Our target is an HTH arsR-type domain-containing protein from Pseudomonadota.

Here is the target sequence: MEKMDAIAKLSALAQPTRLDIYLAIARAKKGITSTEVAEQTGTMPTNTSVHLSILRNAGLVSSTKAGRTVTYRADGDALQTLSRFLIDAVG

And here is the starting nanobody, numbered sequentially along its chain: EVQLVESGGGLVQPGRSLTLSCAASGSVGIVVFEGWYRQAPGKQRELVAAILEVFLEYADSVKGRFTISRDNAKNSIYLQMNSLRPEDTALYYCARVYLNGDIYFYWGQGTQVTVSS

Co-folded model of the target and the binder:
Amino acid sequence: MEKMDAIAKLSALAQPTRLDIYLAIARAKKGITSTEVAEQTGTMPTNTSVHLSILRNAGLVSSTKAGRTVTYRADGDALQTLSRFLIDAVG
Amino acid sequence: EVQLVESGGGLVQPGRSLTLSCAASGSVGIVVFEGWYRQAPGKQRELVAAILEVFLEYADSVKGRFTISRDNAKNSIYLQMNSLRPEDTALYYCARVYLNGDIYFYWGQGTQVTVSS
């Protein structure tokens, strides 16, 4: 993992609402919709959409579309890779 | 500037417990990683336990025996070490990573743990 990619991912998680949204997605092993995420985190739908975009652009979540439904999933490899980067960089 | 100070090390018999503390002073951003590392004589430094945001990580050799925890009010992390073994003998360090536009790494100077019968 490159340093700038690690900084981007850390920056995306360093906001309380966005961290809550990420955790809700990570706990939903079968995927979760933005409506479900908004309900679980108590976040307004427009704010949830902005946070999901930031998380996706950082490579922390991905989305798939089936008809009108967009389902989000956490990238399990991204967080594991980020953890490895930090552990190795500290020493 | 940031300083990390470990305490709580010592000489103990096998099967006993110790609690290590790491007090941080200063700040340069948001804390994104806190961890305990150890280095035994003739070995490479290895991760023992870490807190990454809200996730906990443990080395396999210490799972079920060691527990990392954080007290935000005291700006400190702890390592509870139970059922200590001679192979846990090492110099124990705490480390922090801060985020503020960049990532910044800080180490303590270490506290010695010696487990001997």

The structures and binding effects that follow, however plausible, are computed rather than measured.

## Variant 1: p.Asp102Ile

With p.Asp102Ile introduced in the binder's CDR3, predicted affinity falls. Aspartate forms a salt bridge with the target's Lys3, whereas the isoleucine variant cannot be placed reliably. An uncharged side chain cannot supply that pairing, which probably explains the loss. We keep Asp102.

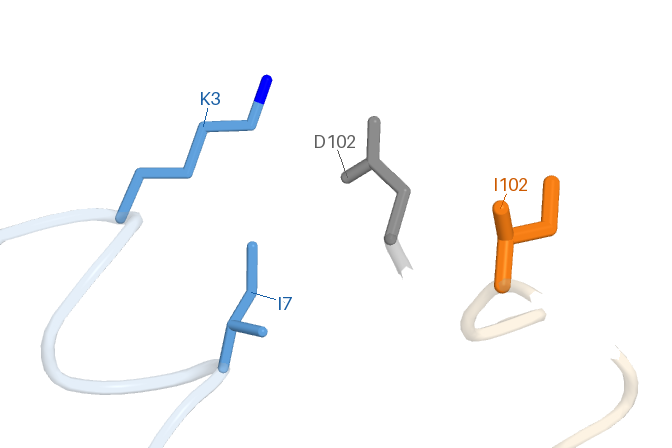
Here is p.Asp102Ile, with the old side chain gray, the new one orange, and target Lys3 and Ile7 blue. Here and below, any dashes link polar atoms that lie close in one sampled model; the text goes by what most predictions agree on, which may be fewer bonds.

## Variant 2: p.Ile103Leu

Given p.Ile103Leu, one step along CDR3, we would expect improved binding. Isoleucine rests against target Phe85, and leucine reaches Ile7 as well, although the binder's Val54 loses touch with target Leu23. The two side chains are the same size, so moving the branch away from the backbone seems to improve the fit. This becomes the running best.

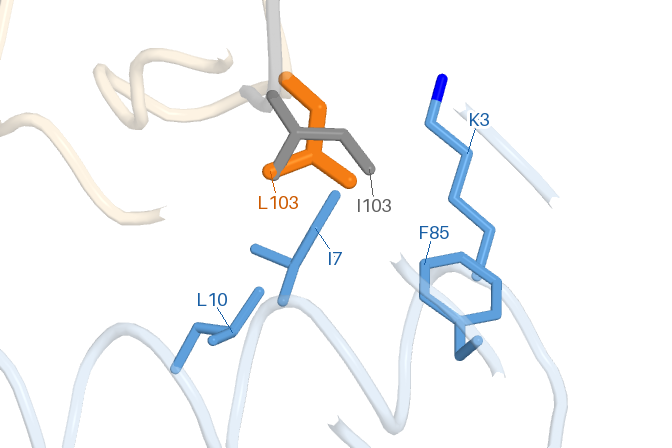
We see p.Ile103Leu beside target Lys3, Ile7, Leu10 and Phe85.

## Variant 3: p.Gly101Arg

The CDR3 swap p.Gly101Arg likely makes the binder neither tighter nor looser. Glycine only grazes target Ile7, and arginine, for all its length and charge, does no more. We stay with glycine.

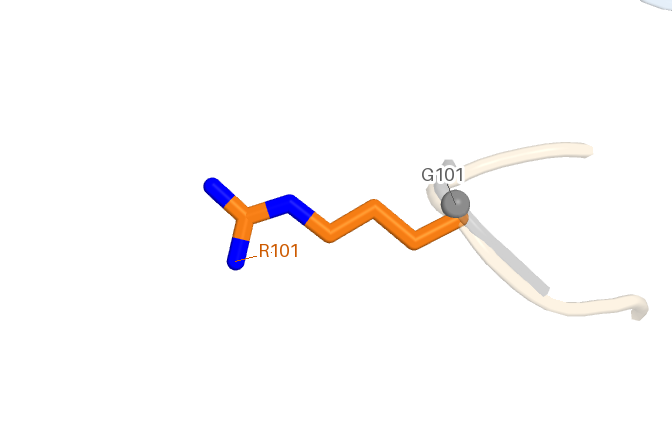
This is p.Gly101Arg, with no target residue near enough to draw.

## Variant 4: p.Phe33Leu

In CDR1, p.Phe33Leu is expected to leave binding about as it is. Phenylalanine covers Leu86, Ile87 and Val90 on a target helix, and leucine retains the first two. A smaller hydrophobic side chain apparently suffices, but offers no advantage, so Phe33 stays.

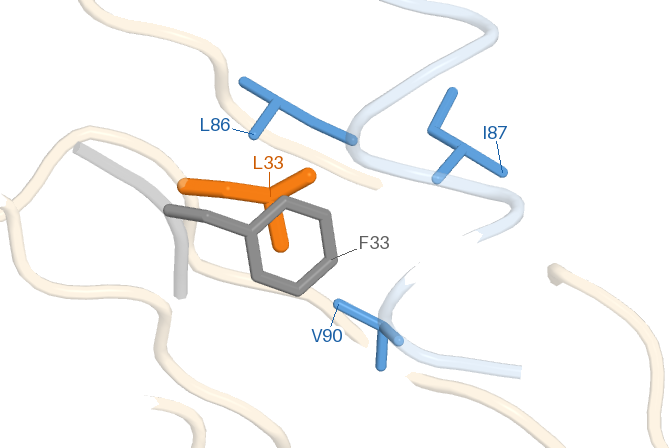
Here p.Phe33Leu faces target Leu86, Ile87 and Val90.

## Variant 5: p.Leu103Met

The predicted affinity with p.Leu103Met trails that of the running best. Yet methionine adds target Lys3 and Leu10 to leucine's Ile7 and Phe85, and the binder's Val54 regains target Leu23. The contacts don't explain the drop; perhaps holding a flexible chain still carries a cost. We keep leucine.

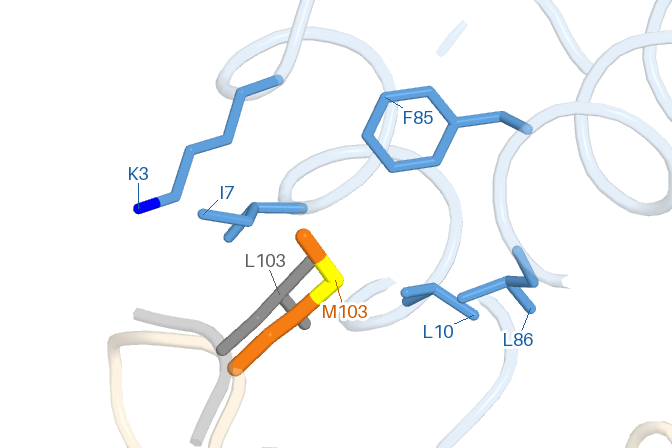
Target Lys3, Ile7, Leu10, Phe85 and Leu86 appear around p.Leu103Met.

## Variant 6: p.Glu57Trp

With p.Glu57Trp in CDR2, computed affinity falls. Both side chains lie against target Ile87, so the large ring finds no new partner. Its bulk or the lost charge may be responsible, but the contacts leave that open. Glu57 remains.

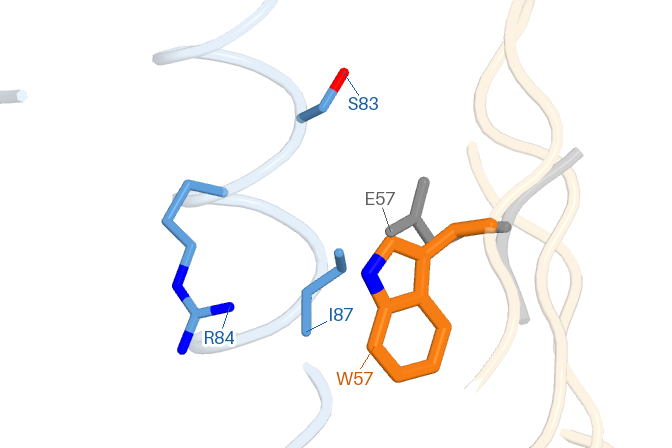
We see p.Glu57Trp near target Ser83, Arg84 and Ile87.

## Variant 7: p.Leu103Trp

Given p.Leu103Trp in CDR3, we would expect greatly diminished binding. Leucine spans target Ile7 and Phe85, while tryptophan yields no trustworthy arrangement of the complex. Its double ring is probably too large for the space between those helices, and we set it aside.

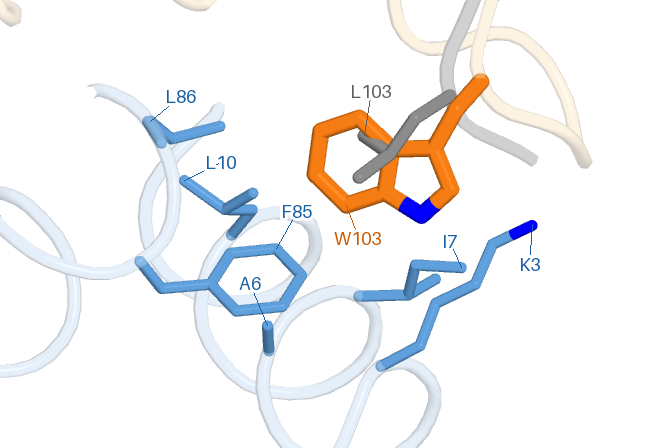
Laid onto the earlier design's pose, p.Leu103Trp appears among target residues including Ile7, Leu10 and Phe85.

## Variant 8: p.Leu103Asn

At the same position, p.Leu103Asn likely makes a far looser binder than the running best. Its placement is too uncertain for us to read contacts. Asparagine is close to leucine in size, so I would suspect its polar amide, a poor partner for the target's oily Ile7 and Phe85. Leucine stays.

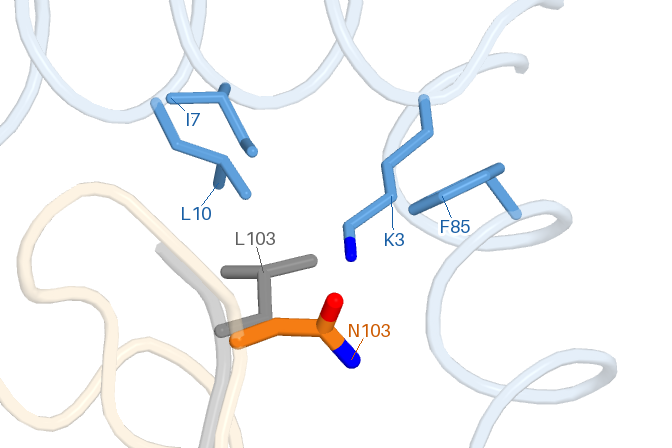
Here p.Leu103Asn is overlaid on the earlier design's pose, beside target Lys3, Ile7, Leu10 and Phe85.

## Variant 9: p.Leu52Met

In CDR2, p.Leu52Met is expected to improve binding. Methionine meets the same target residues as leucine, Ser83 and Leu86, and the binder's Phe55 now touches Ser83 too. The contacts say little about why, though an unbranched chain may settle more comfortably against this helix. We carry Met52 forward alongside Leu103.

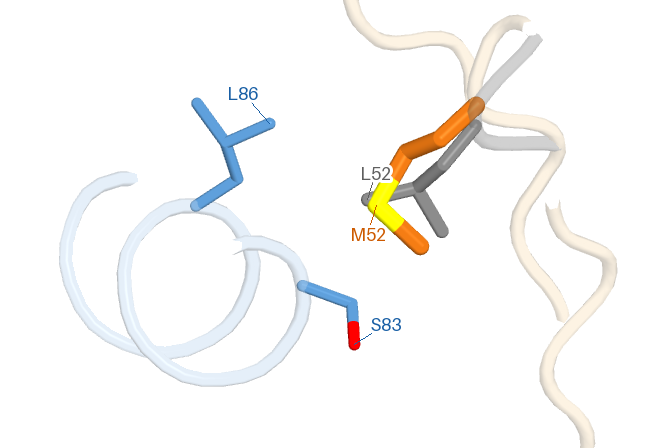
This is p.Leu52Met with target Ser83 and Leu86.

## Variant 10: p.Phe33Gly

The modelled affinity with p.Phe33Gly falls far behind that of the running best. Phenylalanine lies across target Leu86, Ile87 and Val90; with glycine, no dependable complex emerges. Since leucine is tolerated, this CDR1 position seems to need hydrophobic bulk, though not necessarily a ring. We retain Phe33.

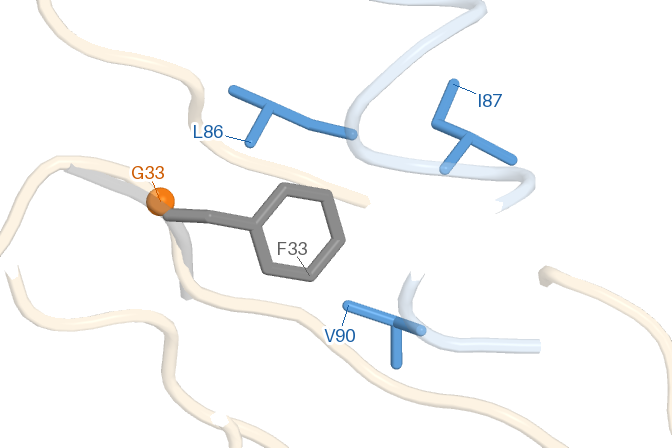
Placed on the earlier design's pose, p.Phe33Gly faces target Leu86, Ile87 and Val90.

## Variant 11: p.Phe55His

With p.Phe55His in CDR2, predicted affinity holds about steady. In the running best, phenylalanine leans only on target Ser83, and histidine just brushes Ser83 and Leu79. There may be little packing to lose here. Phe55 stays.

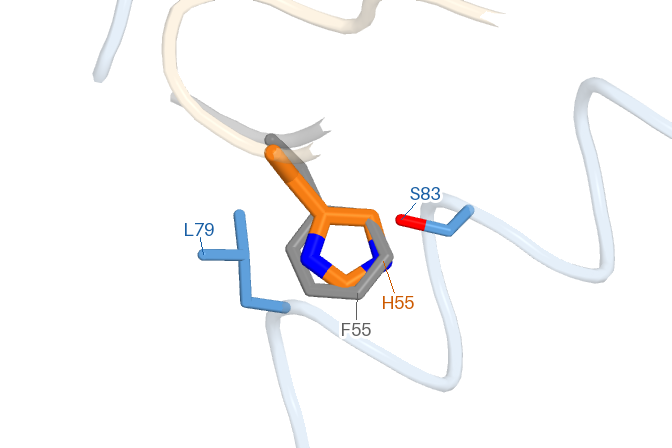
We see p.Phe55His next to target Leu79 and Ser83.

## Variant 12: p.Leu99Thr

Given p.Leu99Thr in CDR3, we would expect much weaker binding. Leucine sits against Leu10 and Ser11 on the target's first helix, and the threonine variant has no reliable placement. Shorter and more polar, threonine probably cannot cover that surface. We keep Leu99.

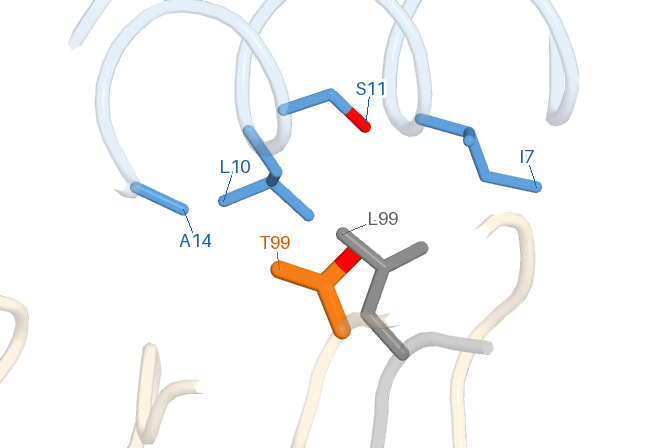
Here is p.Leu99Thr with target Ile7, Leu10, Ser11 and Ala14.

## Variant 13: p.Glu53Leu

The CDR2 swap p.Glu53Leu likely makes a far tighter binder. Glutamate hardly reaches target Leu13 and Leu19, whereas leucine nestles against Leu13 and Ala14. The plausible reason is that we remove a charge from a greasy neighborhood and supply a side chain that suits it.

Notice that other contacts shift too. The binder's Met52 gains target Leu82, its Phe55 trades target Ser83 for Leu19 and Leu23, and its Leu103 lets go of target Phe85. Leu53 joins Met52 and Leu103 in the running best.

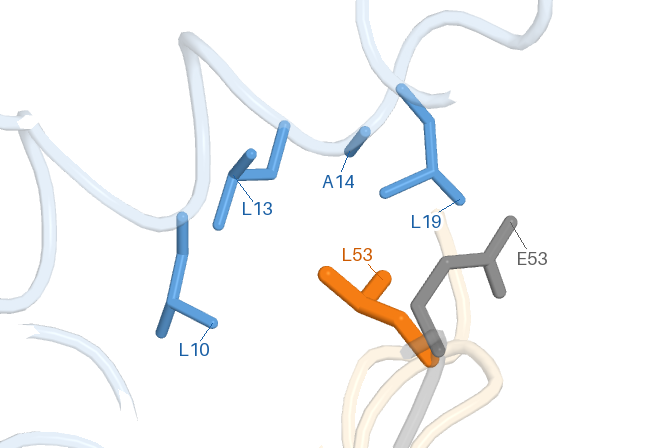
Target Leu10, Leu13, Ala14 and Leu19 appear around p.Glu53Leu.

## Variant 14: p.Phe105Met

In CDR3, p.Phe105Met is expected to leave binding much the same. Either hydrophobic side chain covers target Ala89 and Val90, so the ring appears dispensable. The binder's Glu57 loses a hydrogen bond to target Ser83, without evident net cost. We keep Phe105.

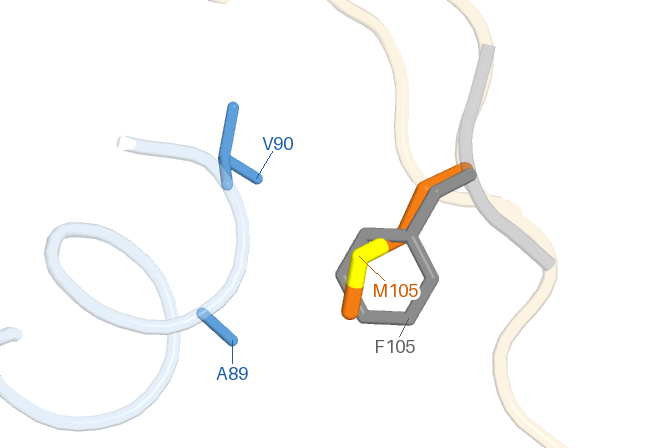
This is p.Phe105Met beside target Ala89 and Val90.

## Variant 15: p.Leu103Tyr

The affinity predicted for p.Leu103Tyr trails that of the running best by a wide margin. Leucine now rests on target Ile7 alone. Tyrosine adds Lys3, Leu10 and Phe85, while the binder's Leu53 loses target Ala14. As with methionine here, more contacts need not mean a better fit, and the ring may crowd the site. Leu103 remains.

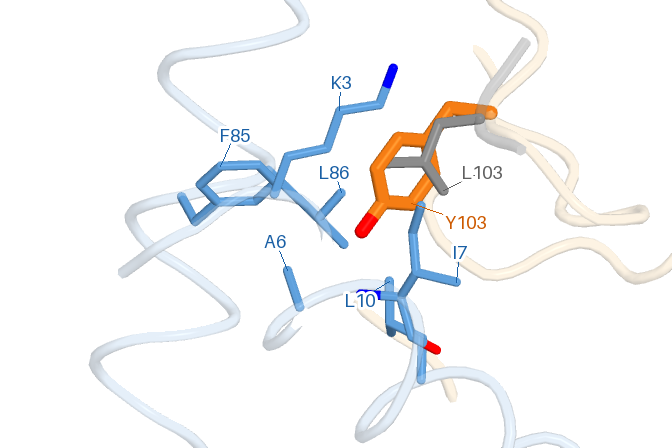
We see p.Leu103Tyr among target residues including Lys3, Ile7, Leu10 and Phe85.

## Variant 16: p.Glu57His

With p.Glu57His in CDR2, computed affinity is about unchanged. Histidine preserves glutamate's hydrogen bond to target Ser83 and its contact with Ile87, and also presses against Ser83. So the negative charge seems unnecessary, which makes bulk the likelier trouble with tryptophan here. We stay with Glu57.

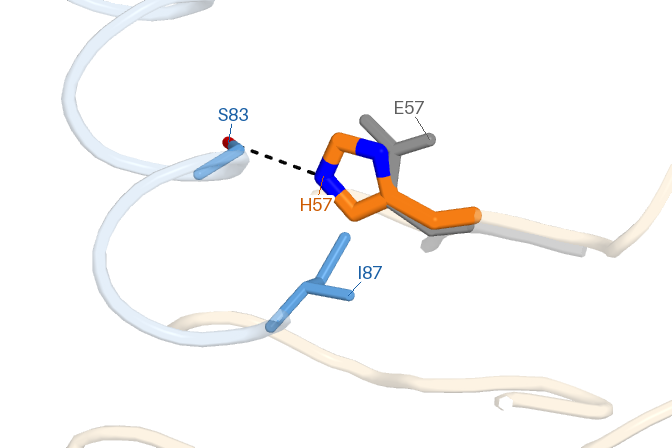
Here p.Glu57His faces target Ser83 and Ile87.

## Variant 17: p.Leu53Phe

Given p.Leu53Phe in CDR2, we would expect essentially unaltered binding. Phenylalanine keeps leucine's contacts with target Leu13 and Ala14 and extends to Leu10. Hydrophobic character seems to matter more than extra reach, and Leu53 stays.

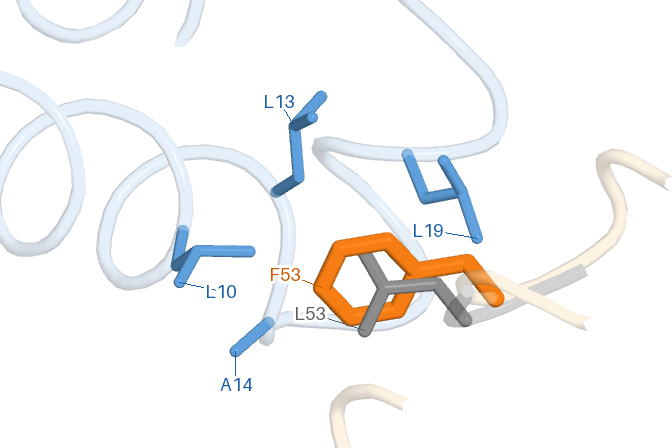
This is p.Leu53Phe with target Leu10, Leu13, Ala14 and Leu19.

## Variant 18: p.Phe55Met

The swap p.Phe55Met likely leaves the binder neither tighter nor looser. Phenylalanine now meets target Leu19, Tyr22, Leu23 and Leu79. Methionine meets Leu79 and Gln80, and the binder's Met52 also picks up Leu79. Together with the histidine result, this suggests a forgiving position in CDR2. We retain Phe55.

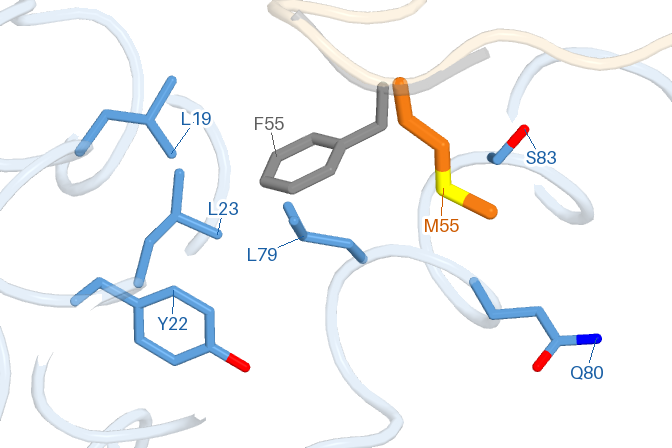
Target Leu19, Tyr22, Leu23, Leu79, Gln80 and Ser83 appear around p.Phe55Met.

## Variant 19: p.Val97Leu

In CDR3, p.Val97Leu is expected to weaken binding. Valine only skims target Val90, while leucine presses on both Val90 and Leu86. Those added contacts don't account for the decline, though the longer chain may crowd its neighbors. We keep Val97.

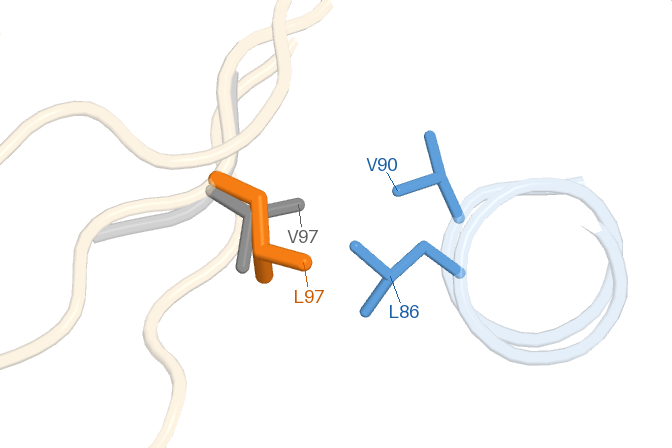
We see p.Val97Leu beside target Leu86 and Val90.

## What this target wants

The best design overall carries p.Leu52Met, p.Glu53Leu and p.Ile103Leu, and is predicted to bind far better than the start, with a confidently modelled interface.

Here is its sequence: EVQLVESGGGLVQPGRSLTLSCAASGSVGIVVFEGWYRQAPGKQRELVAAIMLVFLEYADSVKGRFTISRDNAKNSIYLQMNSLRPEDTALYYCARVYLNGDLYFYWGQGTQVTVSS

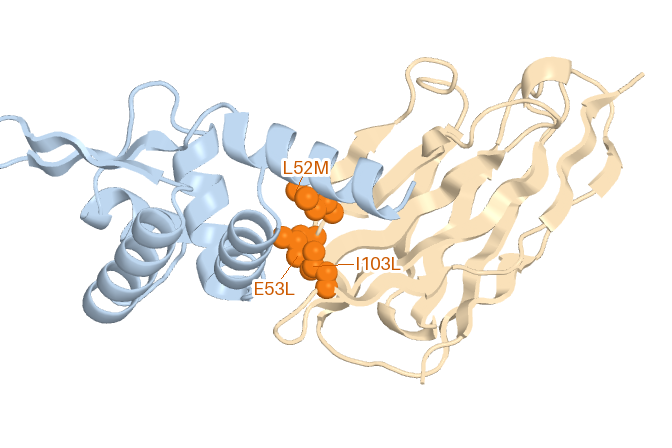
The whole complex shows the target in pale blue, the binder in pale orange, and the side chains that differ from the start as orange spheres.

The predictions favor a largely hydrophobic surface fitted to the target's helices. Toward the target's N terminus, that means leucine at binder position 99 against Leu10 and Ser11, leucine at 103 against Ile7, and leucine or phenylalanine at 53 against Leu13 and Ala14. They also favor keeping the salt bridge from binder Asp102 to target Lys3.

Along the target's C-terminal helix, they favor methionine at binder position 52, phenylalanine or leucine at 33, and phenylalanine or methionine at 105, with glutamate or histidine at 57. The framework's Tyr37, Leu47 and Trp107 also meet this helix, with Tyr37 hydrogen bonding to the backbone of target Ile87, though no variant tests them. Binder positions 55 and 101 tolerate the swaps we have seen.

In the binder, the predictions argue against glutamate at 53, glycine at 33, threonine at 99, isoleucine at 102, and extra bulk from tryptophan at 57 or leucine at 97. Position 103 looks especially choosy, with aromatic rings and asparagine faring worst. What they favor is a side chain that matches its site in shape and polarity, even when another would touch more of the target.